Student: How does an antibody grip a stretch of beta sheet where small polar side chains and a few hydrophobic ones lie among charges of both signs? That is the problem at this site on FabZ, the 3-hydroxyacyl-[acyl-carrier-protein] dehydratase of Rickettsia africae.

The target sequence is: MIIDITEIMDWIPHRYPFLLVDRVLKIDPNKSITGIKNVTVNEPQFTGHFPARPVMPGVLMVEAMAQLAAVLVAKSLGSTKNKEVFLMTIENAKFRRIVQPGDTMYIHAVIDQQRANVWKFSSTVTVEGEIAAESKFTAMIKDKT

The starting antibody Fv is: VH: QVQLQESGPGLVKPSETLSLTCTVSGFSLDGILWHWVRQAPGKGLEWLGVITSIGATNYNTPFTSRLTISVDTSKNQFSLKLSSVTAADTAVYYCARTGRGEFDHWGQGTLVTVSS VL: EIVLTQSPDFQSVTPKEKVTITCRASQSVRNFLHWYQQKPDQSPKLLIKHASELASGIPSRFSGSGSGTDFTLTINSLEAEDAATYYCQQYDAFEWTFGQGTKLEIK

Here is the predicted structure of the unmutated complex.
Amino acid sequence: MIIDITEIMDWIPHRYPFLLVDRVLKIDPNKSITGIKNVTVNEPQFTGHFPARPVMPGVLMVEAMAQLAAVLVAKSLGSTKNKEVFLMTIENAKFRRIVQPGDTMYIHAVIDQQRANVWKFSSTVTVEGEIAAESKFTAMIKDKT
Amino acid sequence: QVQLQESGPGLVKPSETLSLTCTVSGFSLDGILWHWVRQAPGKGLEWLGVITSIGATNYNTPFTSRLTISVDTSKNQFSLKLSSVTAADTAVYYCARTGRGEFDHWGQGTLVTVSS
Amino acid sequence: EIVLTQSPDFQSVTPKEKVTITCRASQSVRNFLHWYQQKPDQSPKLLIKHASELASGIPSRFSGSGSGTDFTLTINSLEAEDAATYYCQQYDAFEWTFGQGTKLEIK
Repeated sequence: MIIDITEIMDWIPHRYPFLLVDRVLKIDPNKSITGIKNVTVNEPQFTGHFPARPVMPGVLMVEAMAQLAAVLVAKSLGSTKNKEVFLMTIENAKFRRIVQPGDTMYIHAVIDQQRANVWKFSSTVTVEGEIAAESKFTAMIKDKT
Repeated sequence: QVQLQESGPGLVKPSETLSLTCTVSGFSLDGILWHWVRQAPGKGLEWLGVITSIGATNYNTPFTSRLTISVDTSKNQFSLKLSSVTAADTAVYYCARTGRGEFDHWGQGTLVTVSS
Repeated sequence: EIVLTQSPDFQSVTPKEKVTITCRASQSVRNFLHWYQQKPDQSPKLLIKHASELASGIPSRFSGSGSGTDFTLTINSLEAEDAATYYCQQYDAFEWTFGQGTKLEIK
């Protein structure tokens, strides 16, 4: 099932310049999600990272994983209205190749464990079939005030 | 030199769980996509799913309800469990790895027969 | 879901002939299309990666071409040991998909 950017914006609150998921390609509620982030030279992080050579920051790749996982959580619960999603931990993050403008990040996230309002994930980013990043992380879902 | 070897029971009763392990030698599991692929007798290749060394999985859609792939990095192994098997699950099961999307290394395969 | 359709399903050929096998994808896979040879009772063997790159140790009589949706495997001068089943495979989507296979027999 494909979810476009306008529907993604209905499920998660992130917006430019901090919305880092372009499309969902497949979703299995309560299990897994796959999506993409196209990396382009016009993105604001490249003015500073780095002025002479644009390189996608590793931490923004982890942020993209977390935003995609947030879409999975929202779809699994049926609504994010009155709820916010917060990263609690990032674990075992590894960055295995440079990612740069012109690359498409294929992001896959899996629910490892869910307990009350705490969700644990494992996620992988591939570029052209090669692992570019992987990490485990934990998110908390809480009511929006 | 990378070698992959499938192991597990060759006979499984209907409705039970098929369980296989792939032992990897000559290379670490880390940073690589590890797969299970099967082939029913006289039929084509069928991708089942993939796992990374941190346990991130993706399953072929028909198998999402019955398939579990897991990894044990301390033993340099990854495993497959397919629940509620029928005769249609009789196949040669391969473990394999990919480089940049292509399957560049394969195990020898192990035949699993589902029969009473 | 991307479906790969090979043609023909089966072909009986004479040694030294040029053989062409096709693979059509239901949507573009760019050049992320790979070819495998499988002999009876053996594991598949990578022949061609990324549409046209010859894999290590593969004889130069094998070649691949195409991009997008239409791909071709060519065996320029068929040899007796080329009797096998040939599969295409893609990854441009988040799943790995194989074609149904093309069986070559040699007379």

Tutor: We can compare mutants, each against the current lead. Every structure and every verdict on binding here is computed, not measured. Numbering is sequential along each chain, not an antibody scheme. H: and L: mark the binder's heavy and light chains, and residues without a prefix are the target's.

Student: What does H:R100Y/H:G101Q do?

Tutor: It is predicted to diminish binding greatly, so the starting design stays. In CDR-H3, H:Arg100 forms salt bridges with Glu128 and Glu130, despite the nearby positive Arg97, while H:Gly101 grazes Gly129. The mutant cannot be placed reliably on the target. Lost charge or added bulk could be responsible, but the pair doesn't separate them.

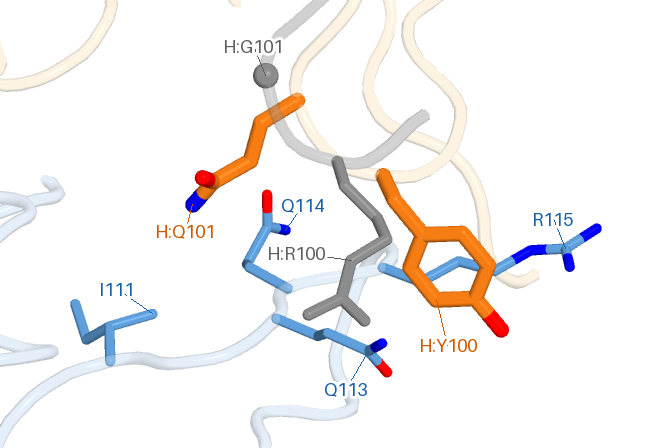
H:R100Y/H:G101Q, with the old binder laid onto the new pose, old side chains gray, new ones orange, and target Ile111, Gln113, Gln114 and Arg115 blue. The close-ups each come from a single predicted structure, whose polar contacts are dashed; only those that persist from model to model count as bonds in the text.

Student: And H:I32D?

Tutor: That is a predicted gain, and it becomes the current lead. Both side chains at this CDR-H1 position only brush Ile131, so the local contacts don't explain it. Elsewhere, H:Arg100 gains a hydrogen bond to the Glu128 backbone, which suggests an indirect effect.

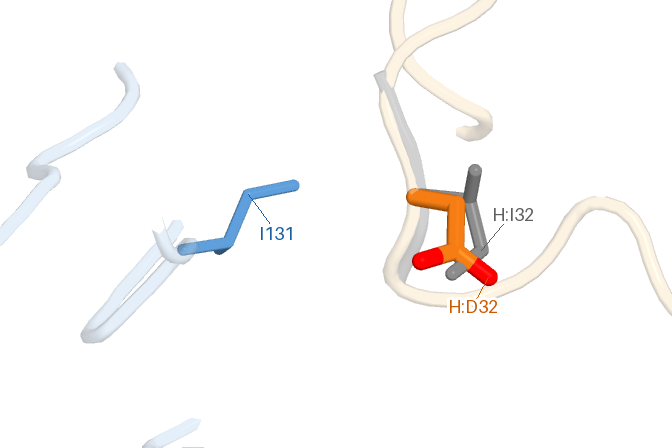
H:I32D beside target Ile131.

Student: How does H:R100V/L:F94Q fare?

Tutor: The calculation strongly disfavors it, and it is dropped. In the lead, H:Arg100 pairs with the two glutamates, and L:Phe94 in CDR-L3 rests against Thr34, Tyr106, Ile107, His108, Thr124 and Thr126. The mutant has no trustworthy pose. It gives up both a positive charge and an aromatic ring, and either could matter.

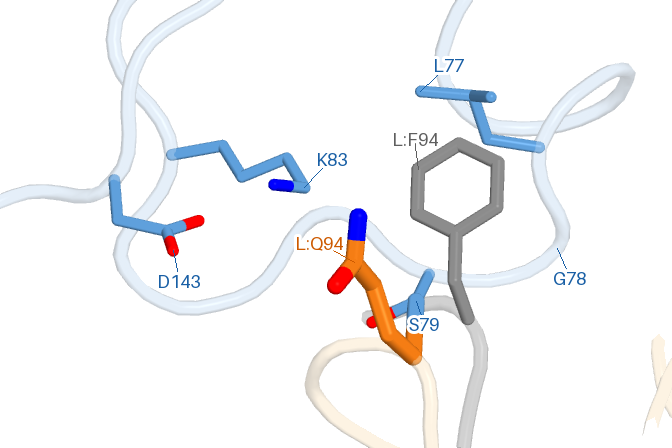
L:F94Q, with the old binder laid onto the new pose, near target Leu77, Ser79, Lys83 and Asp143.

Student: What about H:A56V/H:R100K?

Tutor: It is expected to be a stronger binder, and both substitutions are carried forward. In CDR-H2, H:Ala56 meets only Ser122, whereas the branched valine also reaches Ser123 and Thr124. H:Lys100 still lies against Glu130 but lacks arginine's salt bridges and hydrogen bond. Meanwhile, Glu134 gains a hydrogen bond from H:Thr52 and is no longer close to the like charge of H:Asp30. Fuller coverage of the strand may help, though this pair alone can't assign credit.

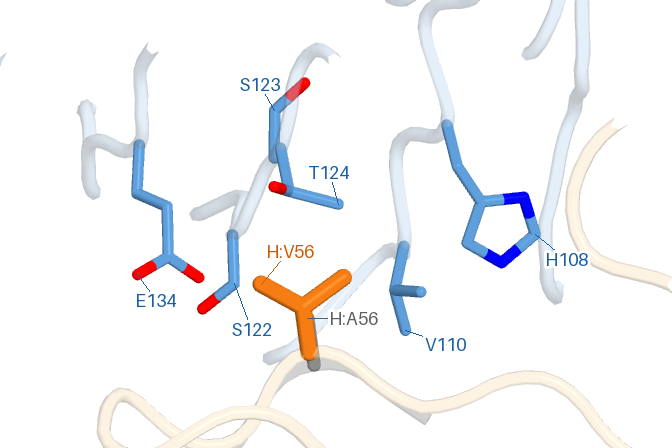
H:A56V with target His108, Ser122, Ser123, Thr124 and Glu134.

Student: What happens with L:Y91T?

Tutor: It brings a predicted loss, so tyrosine stays. L:Tyr91 in CDR-L3 hydrogen-bonds to Thr126 and lies against Gly129. Threonine also has a hydroxyl, but is probably too short: it loses that bond and scarcely reaches Gly129. The heavy chain gains hydrogen bonds to Lys26 while losing those to Glu134 and His108.

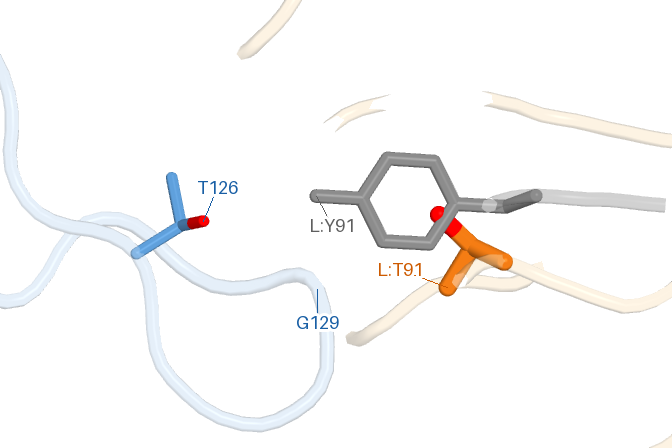
L:Y91T with target Thr126 and Gly129.

Student: And H:L33F?

Tutor: This substitution is predicted to boost binding and joins the lead. H:Leu33 in CDR-H1 contacts Ile131; phenylalanine keeps that contact and extends to Thr126. L:Phe32 also settles against Gly129. The broader ring plausibly covers more of the nonpolar surface offered by the isoleucine and the threonine's methyl group.

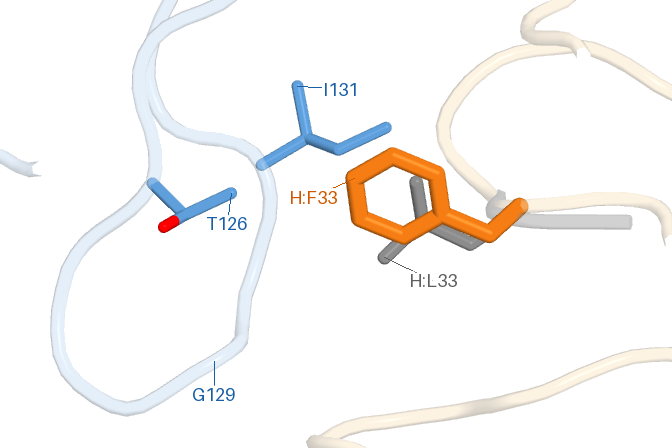
H:L33F with target Thr126, Gly129 and Ile131.

Student: What does L:E95Y do?

Tutor: Predicted binding is about the same, and the lead stands. L:Glu95 in CDR-L3 forms a salt bridge with Lys26, which tyrosine only skims. That bridge may be worth little overall, as often happens when water competes for both charges.

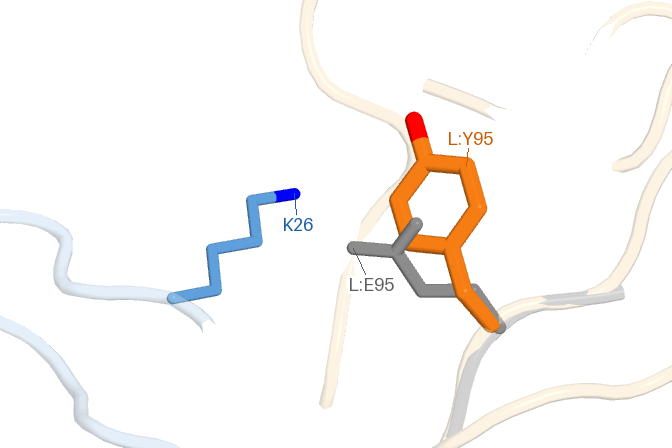
L:E95Y beside target Lys26.

Student: How about H:D30Y/L:F94S?

Tutor: That mutant is expected to be a much weaker binder and is set aside. It removes the carboxylate that pairs H:Asp30 with Arg96, along with the L:Phe94 ring that lies on the sheet. Its placement is too uncertain to read new contacts, and the blame can't be divided.

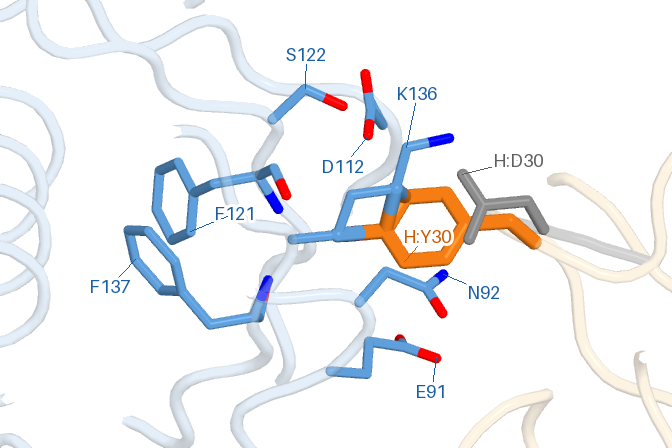
H:D30Y, with the old binder laid onto the new pose, near target Glu91, Asn92, Phe121 and Lys136.

Student: And H:F33V/L:R30F?

Tutor: The predicted loss is large, so neither is kept. H:Phe33 spans Thr126 and Ile131, while L:Arg30 in CDR-L1 hardly meets Tyr106. No dependable pose emerges for the mutant. Valine may be too small, which would fit phenylalanine's advantage over leucine, but the light-chain substitution could also contribute.

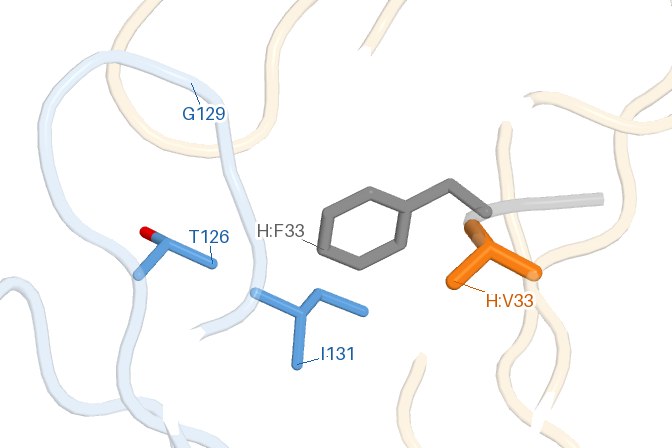
H:F33V with target Thr126, Gly129 and Ile131.

Student: What comes of H:D32R?

Tutor: The calculation sees little difference, and aspartate stays. Either residue makes only glancing contact with Ile131. Other contacts shift: for example, H:Phe33 reaches Thr124, and H:Thr61 loses its hydrogen bond to Lys26. Since opposite charges fare alike, the earlier gain may reflect replacing isoleucine with something polar, rather than a need for negative charge.

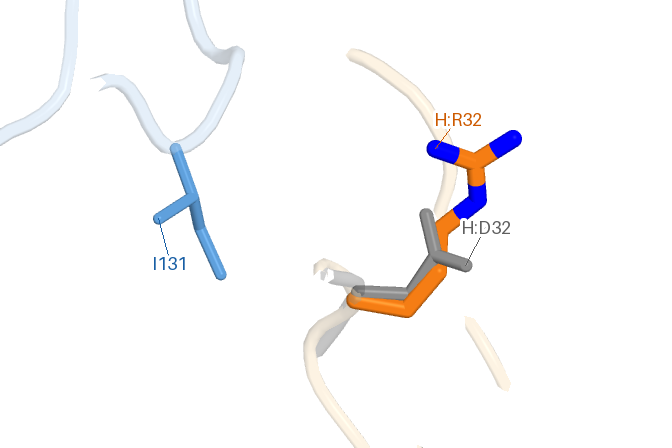
H:D32R beside target Ile131.

Student: What about H:V56Q/H:G101M?

Tutor: It is heavily disfavored by the calculation, leaving the lead unchanged. H:Val56 covers Ser122 through Thr124, and H:Gly101 sits at the edge of Gly129; the mutant finds no convincing arrangement. Glutamine may fit the strand poorly, or CDR-H3 may need glycine's small size and flexibility. Both mutants that replace this glycine fare badly, but each carries another substitution.

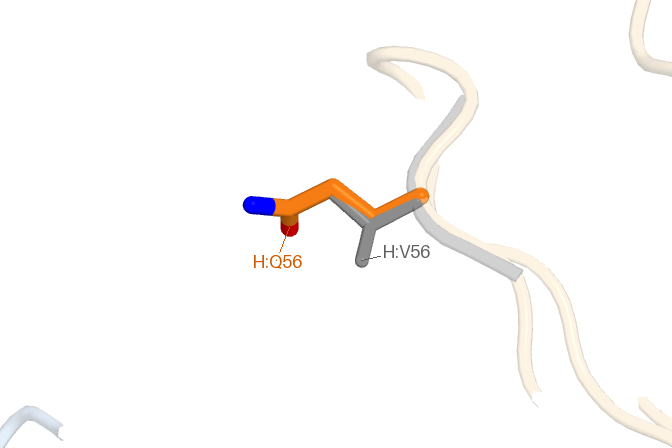
H:V56Q, with the old binder laid onto the new pose and no target residue close enough to draw.

Student: What does H:K100R do?

Tutor: It is essentially neutral in the prediction, so lysine remains. Both residues lie against Glu130, and arginine does not recover its earlier salt bridges. H:Thr64 gains a hydrogen bond to Lys31, while L:Phe32 leaves Gly129. This tie suggests that valine supplies the gain in H:A56V/H:R100K, although the background now differs.

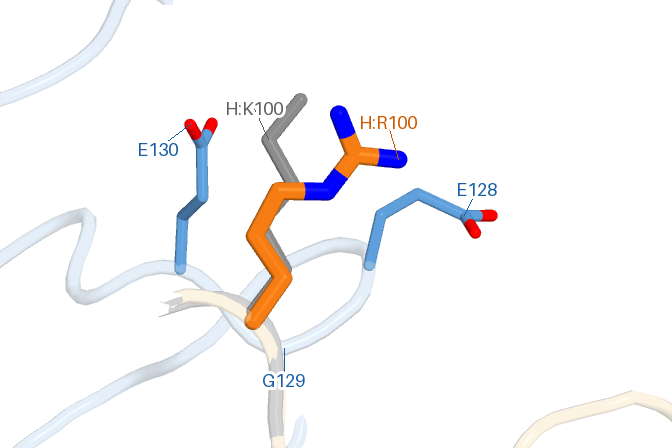
H:K100R with target Glu128, Gly129 and Glu130.

Student: And H:N58Y?

Tutor: Expected binding hardly moves, and the substitution isn't kept. H:Asn58 in CDR-H2 contacts His108. Tyrosine adds Val110 and Thr124, hydrogen-bonding to both the backbone and side chain of that threonine. Among other shifts, however, H:Ile54 loses its backbone hydrogen bond to Lys136, H:Val56 its contact with Ser123, and H:Thr52 its packing against Glu134. The ring's new contacts may come at its neighbors' expense.

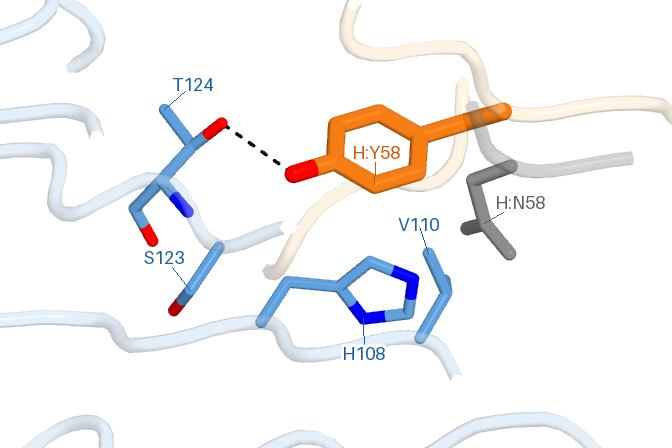
H:N58Y with target His108, Val110, Ser123 and Thr124.

Student: How does L:F94L fare?

Tutor: It is predicted to diminish binding, so phenylalanine stays. The ring spreads across Thr34, Tyr106, Ile107, His108, Thr124 and Thr126, whereas leucine merely brushes His108 and Thr126. Hydrophobicity alone seems insufficient here; the patch appears to suit a broad, flat side chain.

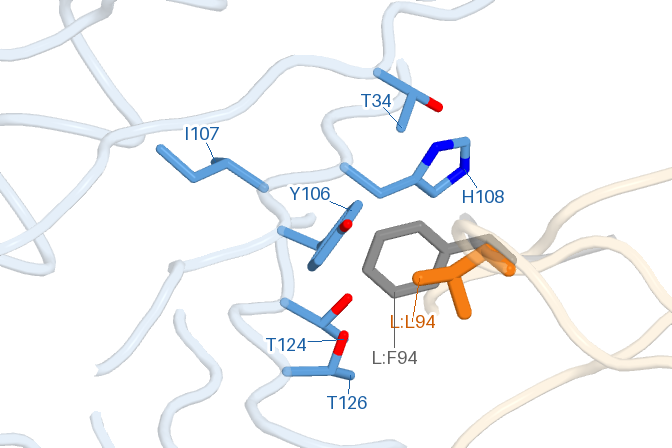
L:F94L with target Thr34, Tyr106, Ile107, His108, Thr124 and Thr126.

Student: Which design comes out best overall?

Tutor: The one carrying H:I32D/H:L33F/H:A56V/H:R100K. It is expected to be a far stronger binder than the start, and its interface is modelled with confidence.

Its sequence is: VH: QVQLQESGPGLVKPSETLSLTCTVSGFSLDGDFWHWVRQAPGKGLEWLGVITSIGVTNYNTPFTSRLTISVDTSKNQFSLKLSSVTAADTAVYYCARTGKGEFDHWGQGTLVTVSS VL: EIVLTQSPDFQSVTPKEKVTITCRASQSVRNFLHWYQQKPDQSPKLLIKHASELASGIPSRFSGSGSGTDFTLTINSLEAEDAATYYCQQYDAFEWTFGQGTKLEIK

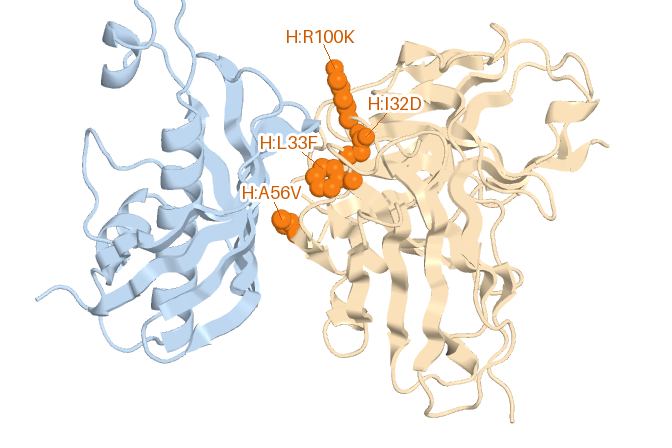
The final complex, with the target pale blue, the binder pale orange, and side chains that differ from the start as orange spheres.

Student: So what does this target want from a binder?

Tutor: The predictions favor side chains that cover the sheet closely. The clearest cases are aromatic: L:Phe94 on the patch around His108, H:Phe33 across Thr126 and Ile131, and L:Tyr91 against Gly129. A compact, branched H:Val56 appears to suit Ser122 through Thr124.

Around these, the predictions accept lysine or arginine at H:100 beside Glu130, and a polar residue of either charge at H:32. Keeping H:Asp30 opposite Arg96 and glycine at H:101 is prudent, though that evidence, like the case for a positive H:100, comes only from paired substitutions. The L:Glu95 salt bridge looks dispensable, and tyrosine at H:58 brings no net predicted gain. Above all, the predictions argue against shrinking the aromatic side chains that lie on the target.